Editing a minibinder against dTDP-4-dehydrorhamnose 3,5-epimerase

A phenylalanine, set next to a proline in a loop, was the landmark of the site on this target, a bacterial dTDP-4-dehydrorhamnose 3,5-epimerase. A 63-residue minibinder met that loop with two helices. All structures and binding outcomes here were predicted, and none was measured.

Target sequence: MQVIDQAIPAVKLVIPKRHGDARGWFSETYRADILAAHGVEDRFIQDNQSFSAQQGTVRGLHFQRHPFAQAKLIRVLAGAILDVAVDLRRDSPTYGRHVAVRLDASDGHQLYVPIGFGHGFCTLEPDTMVAYKVAGGVYSPEHDGNLLWNDPDLGIDWPVTEAEAQLSEKDKVAPRFADLPPLF

Starting binder: NEYDDVDASTPAGRAAKRFALEQIKELMERNDSLFKDGYVSKAEYELSKKILEAMYQKVLALQ

Here is the predicted structure of the unmutated complex.
């Protein structure tokens, strides 16, 4: 298992080994001990899964406020996504910057999104299935927070325009980055 | 509520109740620490505290 710092070093690309033979492959997709050696010490307590029928489905950007703040470890079970993490840590030298990484089922790459980041993705294929582990806080609707996915101040190069994207109503009308209170 | 179906009279239900109470307590301690260290406002702290106390009492009342 390789763990690679992204341009924002708190965000990690995780690359599990695949052990192959004529039948296919086996992979250990989560190793708490190896992740801890790379500074990922979160206790993951919940696994979530989503299915998106259409290519160009956008989910995000999402976070939860303290003390219900969440870390995530994202992987793709079928299809592909552009996965995005936005730094919302006010005192960070990279506040308002982002990491955008392609994840797909064929390579098995994962993204670690730490506490203090907004998270979202865009599907690059139809019938895309995403699984992610959650650490930190359980779901709290009172602490749920959104950030506008295509805010020009973020400069995220999404593979779809607003007209092409399949979005929830909540994600369409999320707050602008400049209007966020101090969060993290 | 994921705990609505928990039967706390069973060994598995008692373990689920204990696990949930421990997790809520960890969040309460984290909320206290964040406030003490100046990471959250008094208003945010008090709101989160009320929500966590309500969650704790709801789980504690499972039978």
């Amino acid at each position: 298992m390789q763990v690679i710092d992204q341009a924002i070093p708190a965000v990690k690309l995780v690359i599990p080994k695949r052990h192959g033979d004529a039948r296919g492959w086996f992979s250990e997709t989560y190793r708490a001990d190896i992740l801890a050696a790379h500074g990922v010490e979160d206790r993951f307590i919940q696994d979530n899964q989503s299915f998106s029928a259409q290519q160009g489905t956008v989910r995000g950007l999402h976070f939860q406020r303290h003390p219900f703040a969440q870390a995530k470890l994202i992987r793709v079970l079928a299809g592909a996504i552009l996965d995005v993490a936005v730094d919302l840590r006010r005192d960070s030298p990279t506040y308002g910057r982002h990491v955008a990484v392609r994840l797909d089922a064929s390579d098995g790459h994962q993204l670690y999104v730490p506490i203090g980041f907004g998270h979202g993705f865009c599907t690059l294929e139809p019938d895309t299935m995403v699984a992610y582990k959650v650490a930190g806080g359980v779901y709290s609707p009172e602490h749920d927070g959104n950030l506008l996915w295509n805010d020009p101040d973020l400069g995220i190069d999404w593979p779809v325009t607003e007209a092409e994207a399949q979005l929830s109503e909540k994600d369409k009308v999320a707050p602008r980055f400049a209007d966020l209170p101090p969060l993290f | 509520n994921e705990y609505d179906d928990v039967d706390a009279s069973t060994p598995a239900g008692r373990a689920a109740k204990r696990f949930a109470l421990e997790q809520i307590k960890e969040l309460m301690e984290r909320n206290d620490s964040l406030f003490k260290d100046g990471y959250v406002s008094k208003a945010e702290y008090e709101l989160s505290k009320k929500i966590l106390e309500a969650m704790y009492q709801k789980v504690l009342a499972l039978q």

At the start, binder residues L27 on the first helix and L52 and M55 on the second surrounded target F68. Binder R30, N31, L34 and S48 lay against target P67, with L34 also reaching H66. R30 hydrogen-bonded to the P67 backbone and S48 to target H143. Binder E26 formed a salt bridge with target R43, and binder I51 rested on target E142.

Round 1 tried E44I, which scored far below the starting design. E44, on the binder's second helix, had only grazed target P182, yet with isoleucine there the binder could not be placed reliably. So slight a contact did not explain the loss.

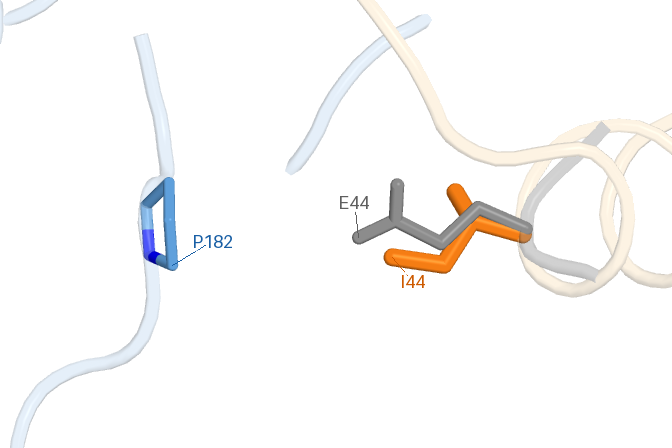
E44I near target P182, overlaid on the earlier pose, with the old side chain gray, the new one orange and target residues blue. Throughout, dashed lines are the polar contacts of just the one model drawn; the text counts only contacts that most of the models share.

Round 2 paired L27F with E44M, and predicted affinity was far lower. The edits enlarged a side chain touching target F68 and removed the charge near target P182. No dependable pose emerged, and neither edit could be blamed alone.

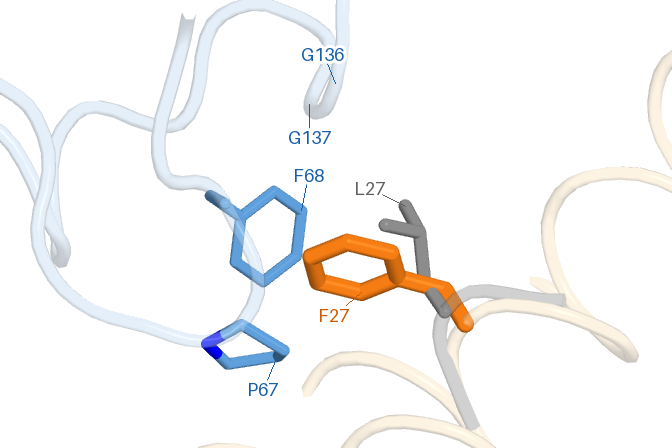
L27F overlaid on the earlier pose, with target P67, F68, G136 and G137.

E44V, in round 3, was predicted to diminish binding sharply, again leaving the pose uncertain. Every variant with a hydrophobic residue at binder position 44 had now fared badly, suggesting that this position near target P182 preferred a polar or charged side chain.

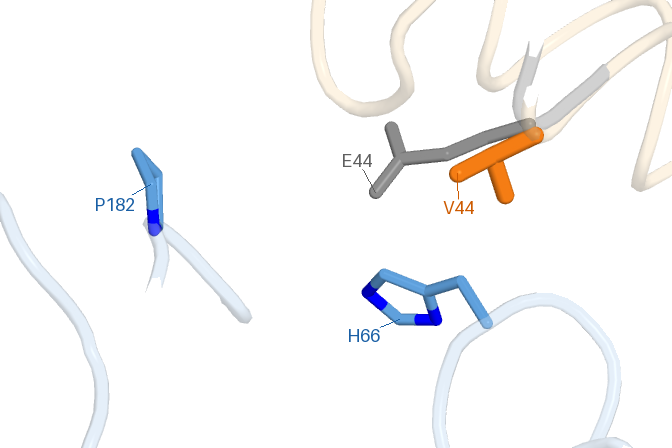
E44V overlaid on the earlier pose, with target H66 and P182.

In round 4, L27A scored far below the starting design. Leucine had pressed against target F68, and the alanine variant found no convincing placement. A methyl group was probably too short to cover the ring.

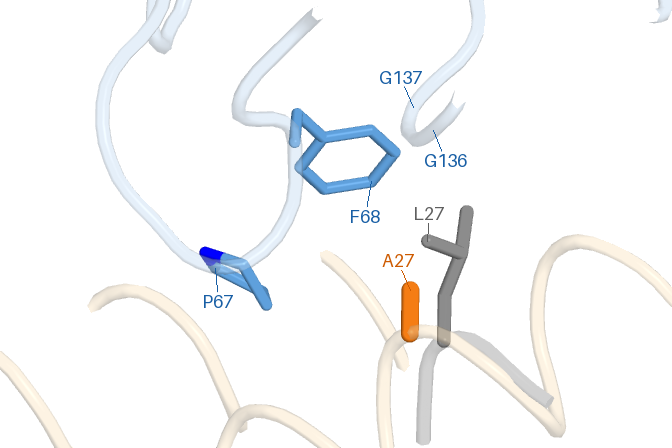
L27A beside target P67, F68, G136 and G137.

Round 5 combined K25Q and Y39E, which together were predicted to boost binding, and both entered the running best. Neither position, 25 in the first helix or 39 in the following loop, touched the target consistently before or after. The pair made the binder more negative, but the contacts offered no explanation for the gain.

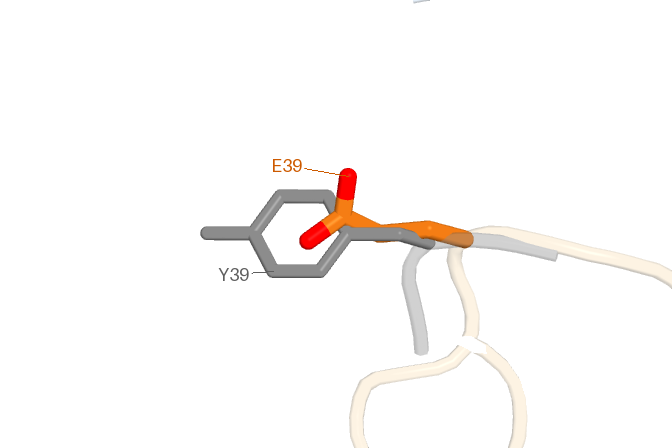
Y39E, with no target residue close enough to draw.

With I51K and L52V in round 6, predicted affinity was far lower than for the running best. I51 had leaned on target E142 and L52 on target F68, and the variant had no trustworthy pose. Lysine might in principle have paired with the glutamate, but the added charge, the shorter valine or both may have disrupted the hydrophobic face.

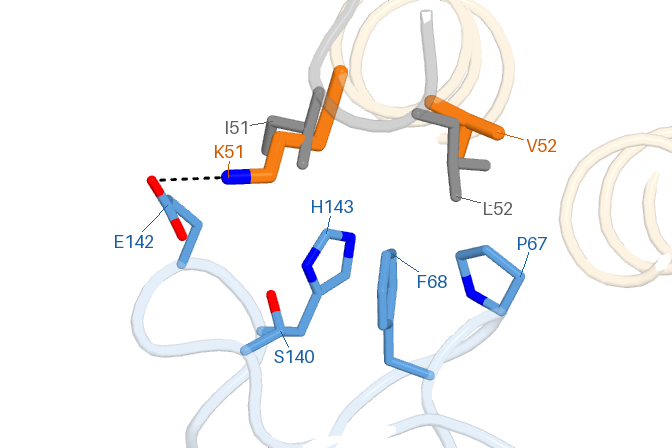
I51K and L52V with target P67, F68, E142 and H143.

Round 7 introduced E2Y, which scored above the running best and was carried forward. Glutamate in the binder's N-terminal loop had made no lasting contact. Tyrosine lay against target Q46, V138 and Y139 and hydrogen-bonded to Q46, while binder I51 gained contact with target H143. An aromatic ring with a polar tip appeared to suit this partly hydrophobic, partly polar patch.

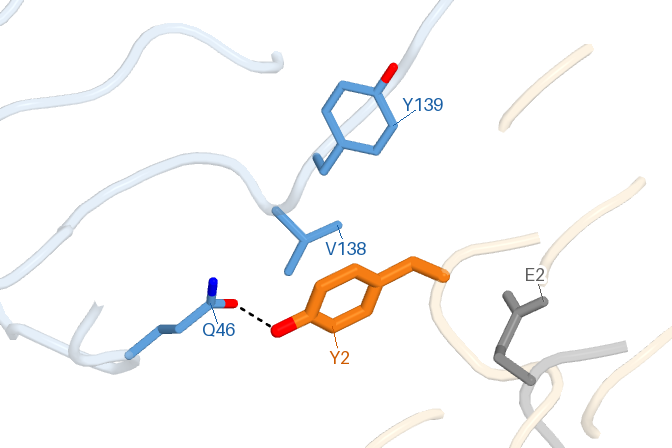
E2Y with target Q46, V138 and Y139, the old binder overlaid on the new pose.

L27F, made alone in round 8, was predicted to diminish binding. Phenylalanine kept leucine's contact with target F68 and also reached G137 and V138, but binder R30 lost a contact it had by then with target G136. The ring may have crowded its neighbor. Given the alanine result, leucine seemed the best-fitting size.

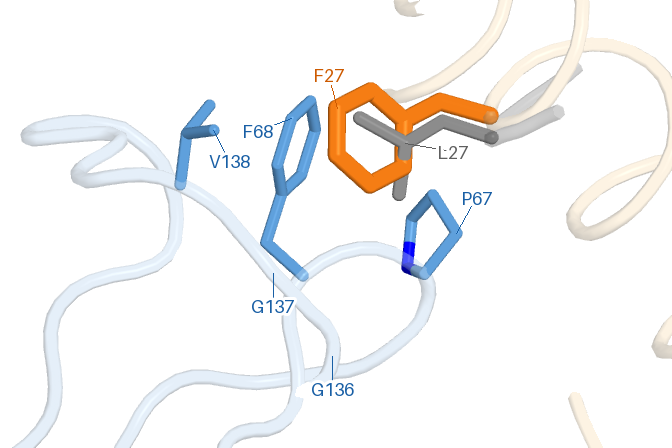
L27F among target P67, F68, G136, G137 and V138.

Round 9 tested R30S, and predicted affinity was far lower. Arginine had stretched from the first helix to target P67 and G136 and hydrogen-bonded to the P67 backbone, whereas serine merely brushed the proline. Serine can also donate a hydrogen bond, so reach was probably what it lacked.

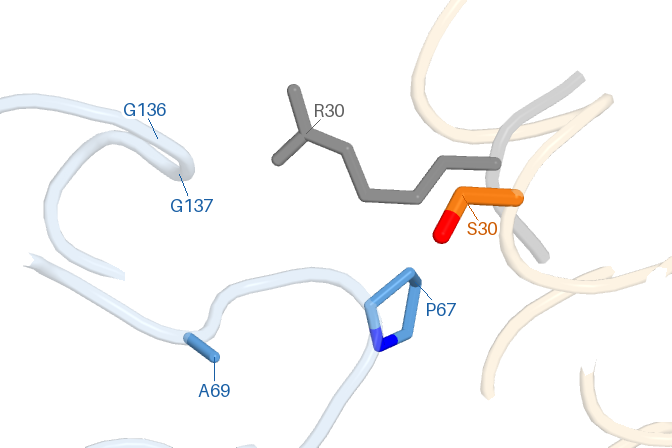
R30S with target P67, A69, G136 and G137.

In round 10, V6I scored above the running best and was kept. Neither side chain at this binder loop position held a contact with the target. The extra carbon might have steadied the segment carrying binder Y2, though the contacts did not show a cause.

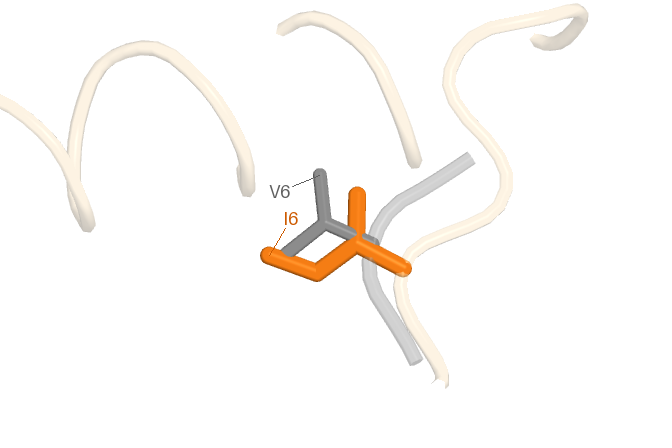
V6I, with no target residue near enough to appear.

N31L and M55R, together in round 11, were predicted to diminish binding greatly. Binder position 31 still touched target P67, and R55 stayed on target F68 while adding a salt bridge to E142. However, binder Y2 lost its packing against target Q46 and Y139, as did binder S48 against P67. The new ion pair apparently could not offset a poorer fit elsewhere.

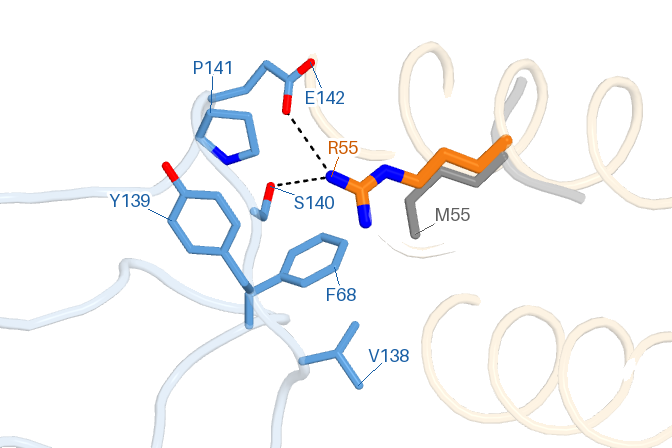
M55R with target F68, V138, Y139 and E142.

Round 12 joined T10S to N31L and scored below the running best. Binder loop position 10 remained without a stable target contact, and leucine met target P67 as asparagine had, leaving the decline unexplained. The steeper fall in round 11 hinted that M55R carried its own cost, although neither round isolated an edit.

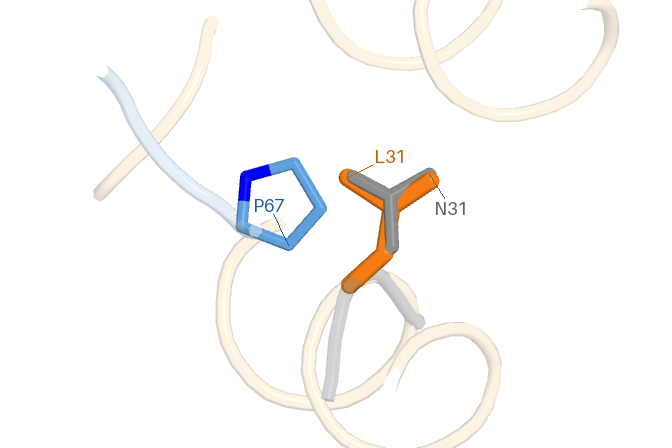
N31L beside target P67.

For L34I with L52Q, in round 13, predicted affinity was far lower. L34 had covered target H66 and P67, L52 had met F68, and the variant could not be positioned with confidence. Altered branching at 34 or a polar amide beside the aromatic ring could each have been responsible.

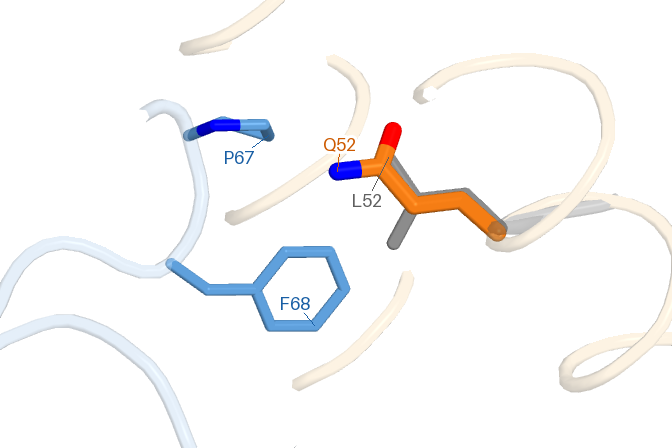
L52Q overlaid on the earlier pose, with target P67 and F68.

Round 14 brought N31W, which scored far below the running best. Asparagine had sat against target P67, while tryptophan left the binder without a reliable pose. The indole was probably too bulky for the space beside the proline.

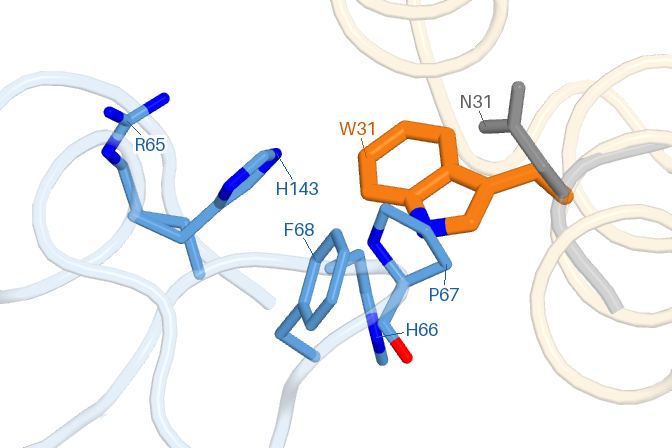
N31W overlaid on the earlier pose, with target H66, P67, F68 and H143.

Y2F, in round 15, gave lower predicted affinity. Phenylalanine still lay on target V138 and Y139 but lost both the hydrogen bond and the packing with Q46. Since only the hydroxyl had been removed, that group appeared to supply part of tyrosine's benefit.

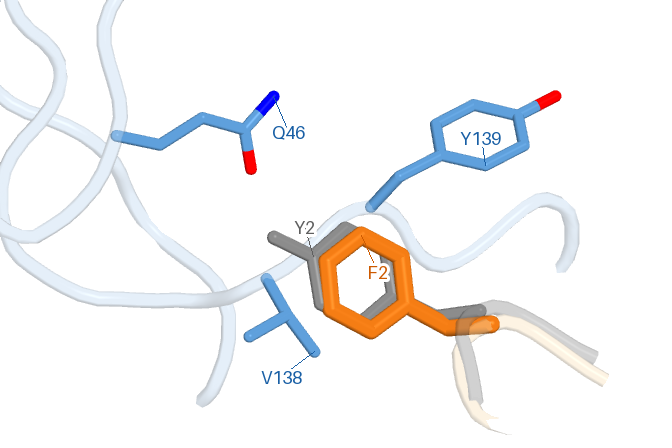
Y2F with target Q46, V138 and Y139.

In round 16, Y2N was predicted to diminish binding severely. Asparagine retained none of tyrosine's contacts with target Q46, V138 and Y139, and binder I51 came away from target H143. A short polar group seemed a much poorer substitute than the bare ring.

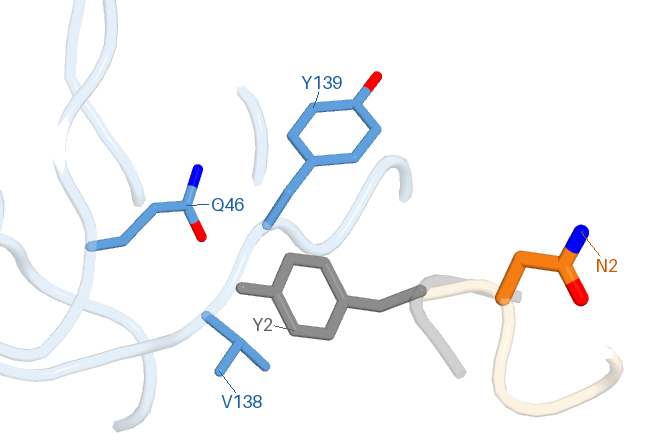
Y2N with target Q46, V138 and Y139.

Round 17 tried I51V, which scored about level with the running best and was not adopted. Valine kept isoleucine's contacts with target E142 and H143 and also touched F68, while binder Y2 lost contact with target Y139. These changes may have balanced out.

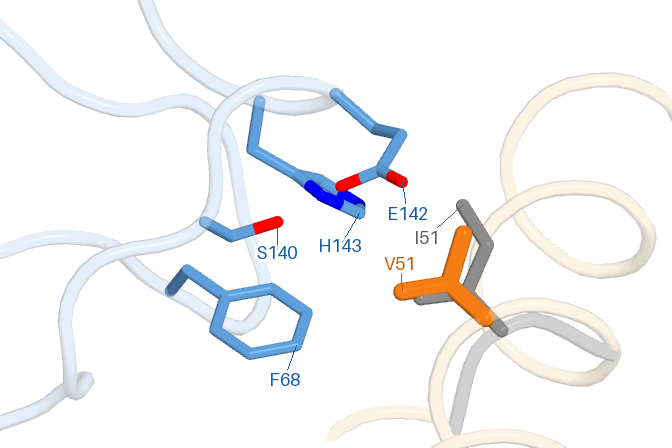
I51V with target F68, S140, E142 and H143.

The best design overall was that of round 10, carrying E2Y, V6I, K25Q and Y39E. It scored far above the start and had a confidently predicted interface, in which binder V40 also rested on target H66.

Final binder: NYYDDIDASTPAGRAAKRFALEQIQELMERNDSLFKDGEVSKAEYELSKKILEAMYQKVLALQ

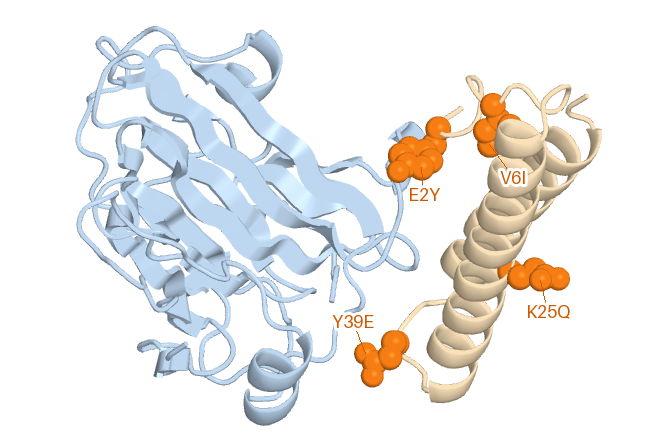
The final complex, with the target pale blue, the binder pale orange and side chains that differ from the start as orange spheres.

The predictions favored a binder that enclosed target F68 with medium-sized hydrophobic side chains, namely L27, L52 and M55. Around target P67, they favored a long hydrogen-bond donor at binder position 30 and a compact residue at 31. Tyrosine at binder position 2 extended the interface, offering its ring to target V138 and Y139 and its hydroxyl to Q46. Binder position 51 accepted isoleucine or valine, and 44 did best as glutamate. The binder's E26 salt bridge and S48 hydrogen bond were present at both start and finish but were never tested by an edit, and L34, L52 and M55 were changed only alongside other edits.

The predictions argued against shrinking or enlarging binder L27, shortening R30, adding bulk at 31 or making 44 hydrophobic, and, less certainly, against polar or charged replacements facing target F68. Added contacts, even a salt bridge, brought no predicted gain in the variants that gave up existing ones.